# Substitutions in a nanobody designed against a DUF2059 domain-containing protein

The starting design was a 113-residue nanobody (VHH), modelled against helices of a DUF2059 domain-containing protein from Flavobacteriaceae. Nothing was measured in the lab; all structures and outcomes were computed.

Target sequence: MKKTILVFVLLGNLFVSHAQANKKDVKNLLEVSGVTSKYELIVDQFSDQLPKESQANFKKDVQIYIDKLINKEVEQYAAAFSQDEILKLIEFYKSPLGIKLLQKTSEIDNTLEQEIDNNQAELQSVIMKYFM

Starting binder: QVQLQESGGGLVQAGGSLRLSCAASGNTFSSAGVGWYRQAPGKEREFVAAIFRSGIKVYADSVKGRFTISRDNAKNTVYLQMNSLKPEDTAVYYCASLYGSYWGQGTQVTVSS

Computed backbone of the complex, before any changes:
């Protein structure tokens, strides 16, 4: 009796967990977690290097590719997480701690970007030494 | 470069209302979402509300039901409608981007009893 009940519970959970998560909710998760904002900031950084009259067209053209990437990420998340898990993640990122994580992660990423650039220059120097 | 400028602060009696505005200059206003924060004298800055590019809104528990955040993309402006104000809401209110760490200079809100 107990083993049969356990098996039905596990099979029921298995069927539920194969349901694909709602794509609109996955898009919301990618937004509140900062994924889409990160892409937009990177595009802005490249755009700022262009003549002002080219910036709007550049952002428009690149956005087509960013949208394709986001849509692929949405499909991957929808397959990897259940609907309930997506909703719980959204709830976390909308909490005060989640908002703080988003903002502080942005600050930390900017600080580390300078460290990454320095390390890449040093690594390139080491690599050049061995390949000359 | 993005600049954020708050306005609409002032003196108001308890139970009254104010509407704060956060105007952005530059191209990055809507990309990161915008938050409102506040800081009372001698206290840490605390989160009040945020609005994302898609219109998703987030509120601190202390202001839910009293404050409403909104955005006007044509004006590059985010609004904080503050109703049923309490003396505890007295603070300097700051708007900030949620990503990229751009901050305004703040606007004073004073709620007298």
């Amino acid at each position: 009796m107990k083993k049969t009940i356990l098996v039905f519970v596990l099979l029921g959970n298995l069927f539920v967990s194969h349901a694909q998560a709602n794509k609109k909710d996955v898009k919301n998760l990618l937004e509140v977690s900062g994924v889409t904002s990160k892409y937009e900031l990177i595009v802005d950084q490249f755009s700022d290097q262009l003549p002002k009259e080219s910036q709007a067209n550049f952002k428009k053209d690149v956005q087509i590719y960013i949208d394709k990437l986001i849509n692929k990420e949405v499909e991957q998340y929808a397959a990897a997480f259940s609907q309930d898990e997506i909703l719980k993640l959204i709830e976390f990122y909308k909490s005060p701690l989640g908002i703080k994580l988003l903002q502080k992660t942005s600050e930390i990423d900017n600080t580390l970007e300078q460290e990454i650039d320095n390390n890449q220059a040093e690594l390139q120097s080491v690599i050049m030494k061995y390949f000359m | 470069q993005v600049q954020l400028q708050e306005s609409g602060g002032g003196l108001v009696q308890a139970g009254g209302s104010l509407r704060l505005s956060c105007a952005a200059s530059g191209n990055t206003f809507s990309s990161a979402g915008v938050g409102w924060y506040r800081q009372a004298p001698g206290k840490e800055r605390e989160f009040v509300a945020a609005i994302f590019r898609s219109g998703i809104k987030v509120y601190a528990d202390s202001v839910k039901g009293r404050f409403t955040i909104s955005r006007d993309n044509a004006k590059n402006t985010v609004y904080l409608q503050m109703n049923s104000l309490k003396p505890e809401d007295t603070a300097v209110y700051y708007c900030a981007s949620l990503y990229g760490s751009y901050w305004g200079q703040g606007t004073q809100v004073t709620v007298s009893s």

Numbering is sequential along each chain. In CDR2, binder F52 lay against target E31, V32, I99 and L102, R53 formed a salt bridge with target E40, and S54 hydrogen-bonded to target E31. CDR3 met the target around L41 and L102 to D109, while CDR1 contributed only S31, against target E40. Every substitution below was in the binder, and each mutant was made from and compared with the running best.

## F52->R + I56->P + V58->A + S101->I

Beside F52 and its four partners, I56 touched target N28 and V32, V58 touched target K94 and I99, and S101 touched target E107. The combination was predicted to strongly disfavor binding. No reliable pose emerged; placing a charge against largely nonpolar side chains was one plausible cause.

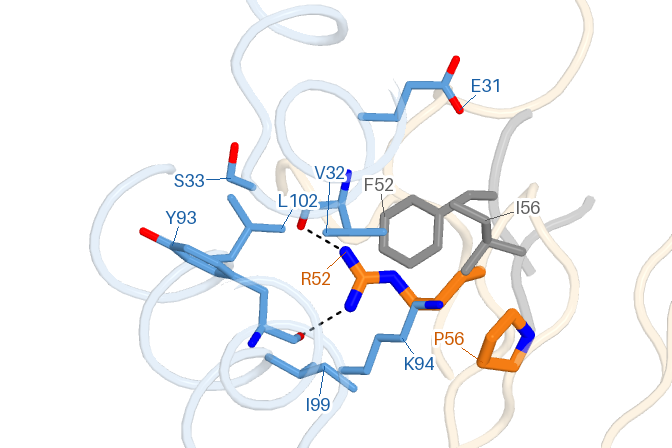
F52->R and I56->P near target E31, V32, I99 and L102, with old side chains gray, new ones orange and target residues blue. Dashes in these pictures mark polar contacts in a single prediction; the text counts only contacts that most of the models share.

## K57->T + Y99->L

K57 grazed target K94, while Y99 contacted target K38, L41, L102 and S106 and hydrogen-bonded to D109. Predicted affinity increased, and this mutant became the running best. T57 remained peripheral, and L99 settled against target S37, L41 and L102. Leucine may have fitted between the target's leucines better than tyrosine, although neither substitution was tested alone.

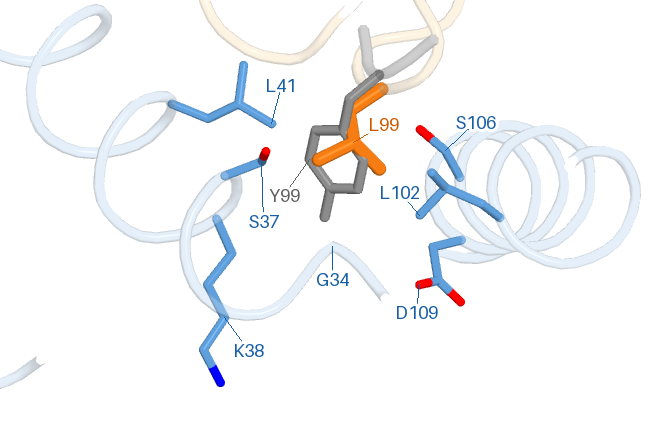
Y99->L among target S37, K38, L41, L102 and D109.

## A32->S + R53->L + L98->I + L99->I

A32 had no steady partner, R53 paired with target E40, and L98 and L99 both touched target L102. The model expected diminished binding. L53 lost the salt bridge, I98 traded target I99 for Q103, and binder I99 traded target L41 for G34. Lost charge pairing or poorer nonpolar packing could have been responsible.

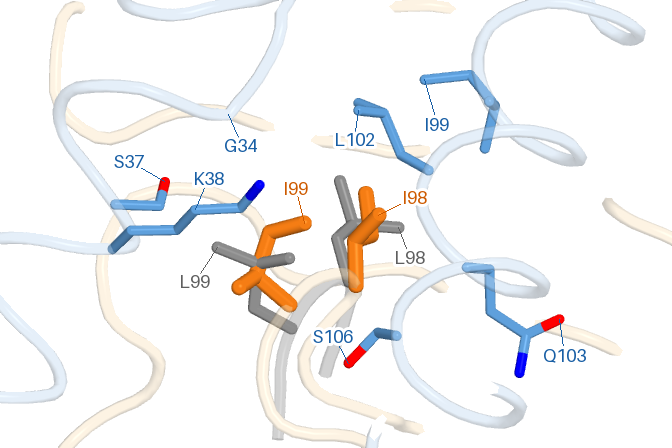
L99->I and L98->I near target S37, I99, L102 and Q103.

## A50->P + F52->L

A50 brushed target I99, at the edge of the patch covered by F52. The pair was predicted to be highly detrimental, and the binder could not be placed with confidence. Leucine may have covered too little of the patch, or proline may have distorted the strand entering CDR2.

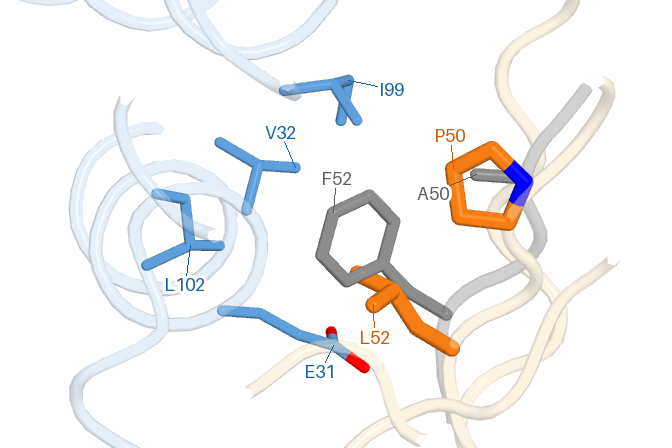
F52->L and A50->P facing target E31, V32, I99 and L102.

## G33->L + V34->M + V58->A + S101->N

G33 and V34 lacked steady contacts, V58 lay on target K94 and I99, and S101 hydrogen-bonded to target N110 and the E107 backbone. The computed verdict was improved binding, and all four were carried forward. L33 now reached target I99 and L102, N101 hydrogen-bonded to target S106, A58 kept valine's partners, and M34 stayed out of contact. The added nonpolar cover from L33 was a plausible contributor.

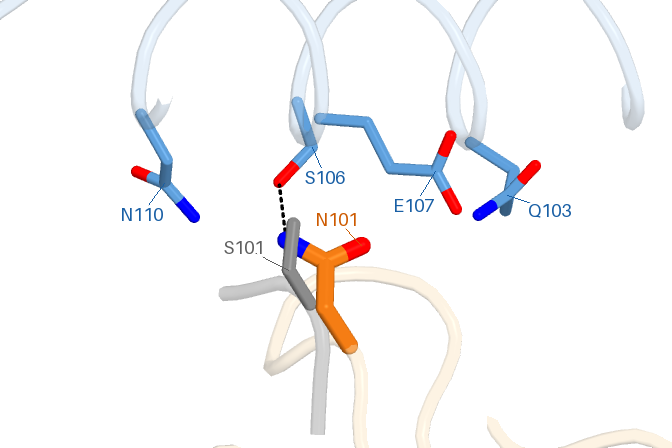
S101->N beside target Q103, S106, E107 and N110.

## T28->I + L33->I + F52->K + L98->A

T28 skimmed target D48, L33 and F52 shared target I99 and L102, and L98 rested on target Q103. These substitutions were predicted to weigh heavily against binding. No dependable pose was found, possibly because lysine suited the nonpolar patch poorly.

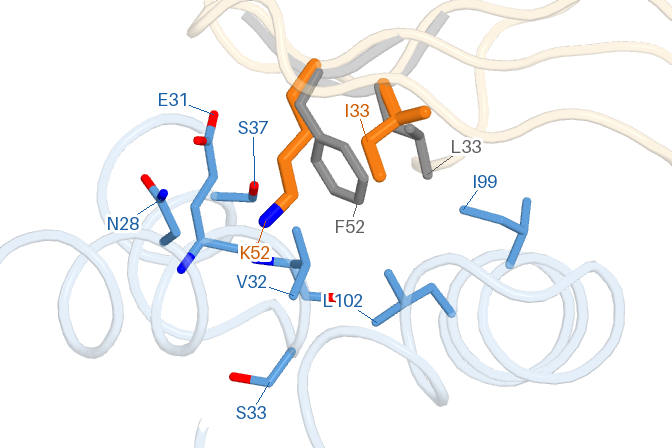
F52->K and L33->I, overlaid on the earlier pose, near target V32, I99 and L102.

## R53->Y + N101->S

R53 formed salt bridges with target E40 and D44, and N101 hydrogen-bonded to target S106. Predicted affinity was roughly maintained, and the running best stood. Y53 kept only a backbone hydrogen bond to target E31, and S101 made marginal contact. New packing of binder T28 on target E40, and of F29 on target S37 and L41, may have offset the losses.

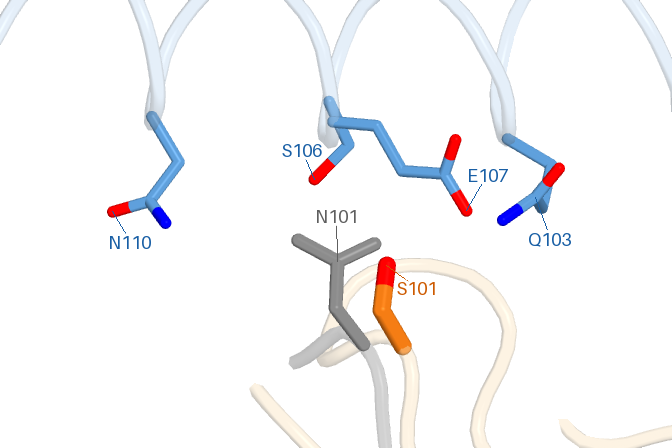
N101->S near target Q103, S106 and E107.

## A32->S + L98->I

A32 touched target S37, and L98 touched target Q103. The model expected improved binding, and the pair entered the running best. S32 lightly met target S37 and E40, I98 stayed on Q103, and binder T28 and F29 gained the same packing as in the preceding mutant. The benefit may have come indirectly, through the seating of CDR1. Both substitutions had earlier fared worse alongside R53->L + L99->I, on a different background.

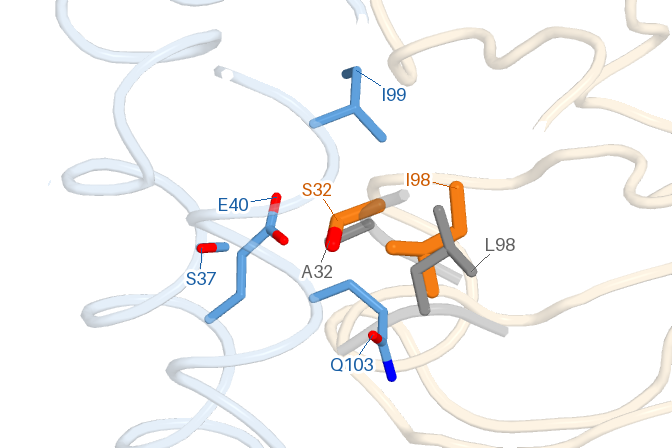
L98->I and A32->S near target S37, E40, I99 and Q103.

## S54->Y + N101->T

S54 hydrogen-bonded to target E31, and N101 to target Q103 and S106. The pair was predicted to be detrimental. Y54 lay against E31 with only its backbone bond intact, T101 bonded to target N110 instead, and binder L99 lost its hold on target L102 and S106. The loss of several hydrogen bonds probably contributed.

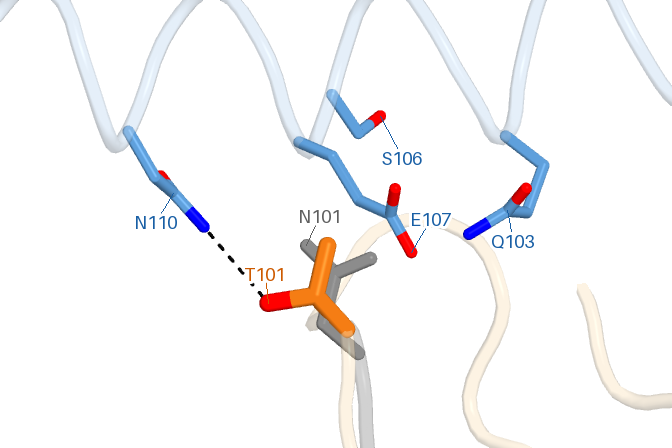
N101->T beside target Q103, S106, E107 and N110.

## L99->P + N101->K

L99 touched target L102 and made a backbone hydrogen bond to target S106, also a partner of N101. The computed verdict was sharply reduced binding. P99 merely rested on S106, K101 found no steady partner despite the nearby target E107, and several CDR1 contacts vanished. Proline lacks a backbone NH and may have disrupted CDR3.

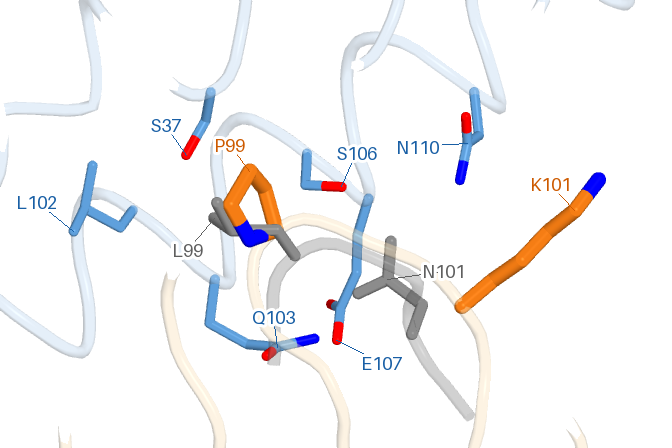
L99->P and N101->K near target L102, S106 and E107.

## T28->P + L33->F + A50->L + L99->I

T28 contacted target E40 and D44, L33 and A50 touched target I99, and binder L99 touched target L102. The set was predicted to strongly disfavor binding. F33 spread over target E31, V32, G34, S37 and L102, L50 kept its partner, and binder I99 moved to target S37 and L41. However, P28 disengaged and binder F29 lost target S37, L41 and D44. Proline or the added bulk may have unseated CDR1.

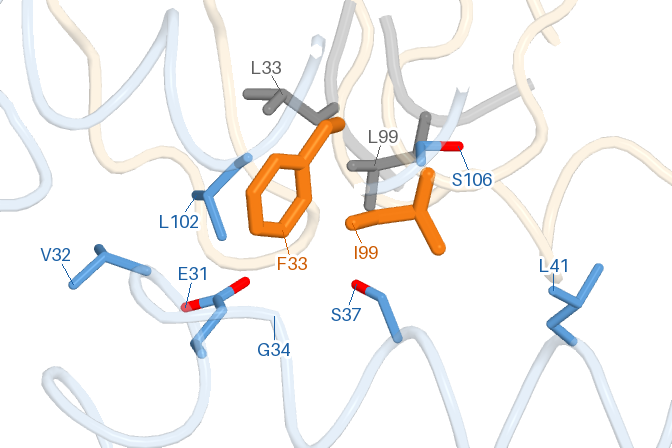
L33->F and L99->I among target V32, S37, L41 and L102.

## L33->Y + N101->I

L33 lay on target I99, and N101 bonded to target Q103 and S106. Predicted affinity decreased steeply. Y33 retained its partner, but I101 turned up against target L41 and binder N27 moved from target D44 to K59. This suggested a repositioned binder, perhaps because isoleucine could not replace asparagine's hydrogen bonds or tyrosine was too large.

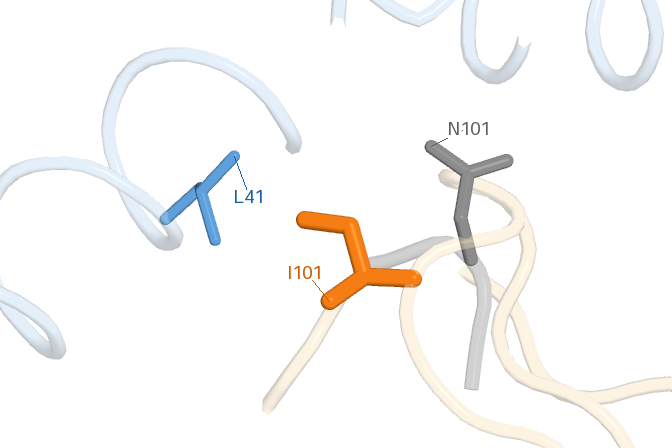
N101->I near target L41, with the old binder overlaid on the new pose.

## F52->P + R53->N

F52 covered the patch around target V32, and R53 bonded to target E31 and E40. The model expected greatly diminished binding and gave no credible pose. Since a mutant carrying R53->Y had been tolerated, losing the aromatic ring to proline seemed the likelier cause.

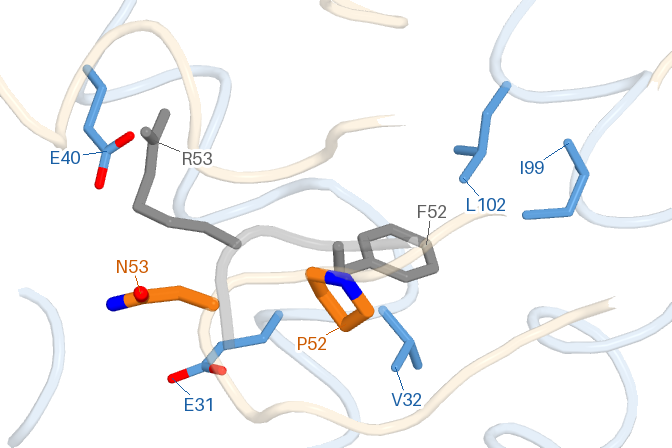
F52->P and R53->N near target E31, V32, E40, I99 and L102.

## N27->G + T28->L + A50->E + N101->Q

N27 and T28 contacted target D44, A50 touched target I99, and N101 bonded to target Q103 and S106. The set was predicted to be severely detrimental. The pose shifted: G27 made little contact, L28 met target L41 and D44, and binder F29 lost its packing. Q101 kept the S106 bond, while E50 placed a probably unfavorable charge against target I99.

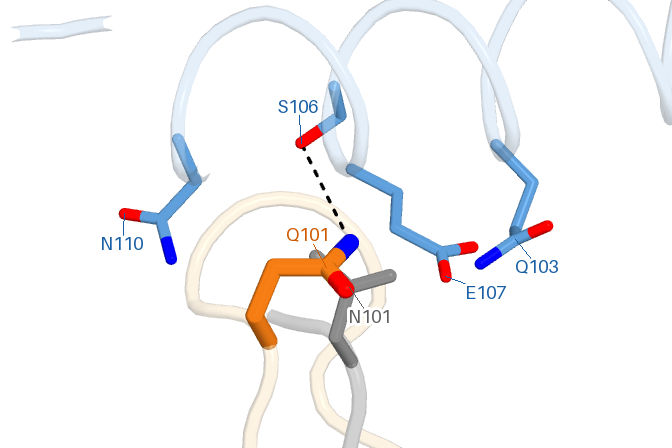
N101->Q beside target Q103, S106, E107 and N110.

## F29->Y + F52->G

F29 lay across target S37, E40 and L41 with a backbone bond to D44, and F52 held its usual patch. The computed verdict was greatly reduced binding. Y29 only grazed target D44, and G52 only grazed target E31. Removing one ring and displacing the other probably weakened two anchors at once.

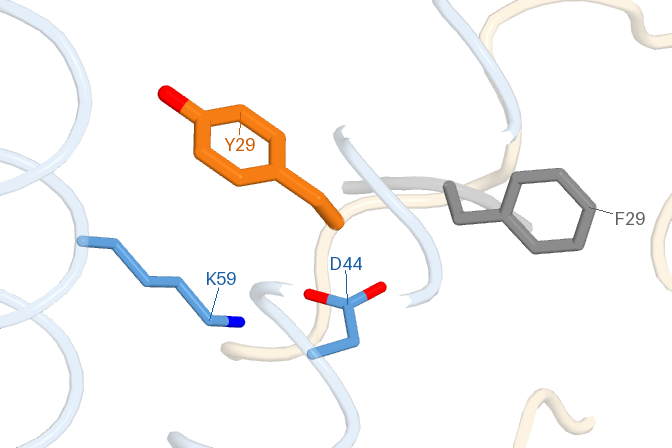
F29->Y near target D44 and K59, with the old binder overlaid on the new pose.

## Final design and preferences of the target

The overall best carried A32->S + G33->L + V34->M + K57->T + V58->A + L98->I + Y99->L + S101->N. It was predicted to bind far better than the starting design, with a confidently modelled interface.

Final binder: QVQLQESGGGLVQAGGSLRLSCAASGNTFSSSLMGWYRQAPGKEREFVAAIFRSGITAYADSVKGRFTISRDNAKNTVYLQMNSLKPEDTAVYYCASILGNYWGQGTQVTVSS

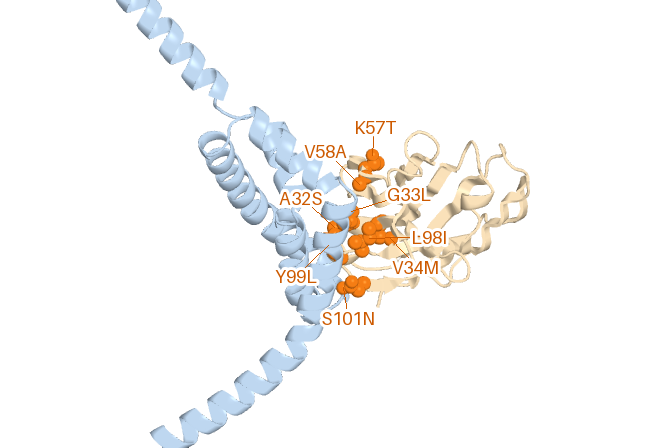
The final complex, with the target pale blue, the binder pale orange and side chains that differ from the start as orange spheres.

Because substitutions always came in groups, the preferences at single positions remain inferences. The predictions favored nonpolar cover of target V32, I99 and L102, centered on binder F52 and supported by L33, a small A50 and leucine at 99. They also favored CDR1 seated along target S37 to D44 through binder T28 and F29. At the polar margins, they favored serine at binder 54 for target E31 and asparagine at 101 for target Q103 and S106. The salt bridge from binder R53 to target E40 appeared replaceable.

The predictions argued against replacing F52, since every mutant that did so fared far worse. The same held for mutants with proline at binder 28, 50, 56 or 99, an aromatic residue at 33, or a new charge facing the target's nonpolar patch.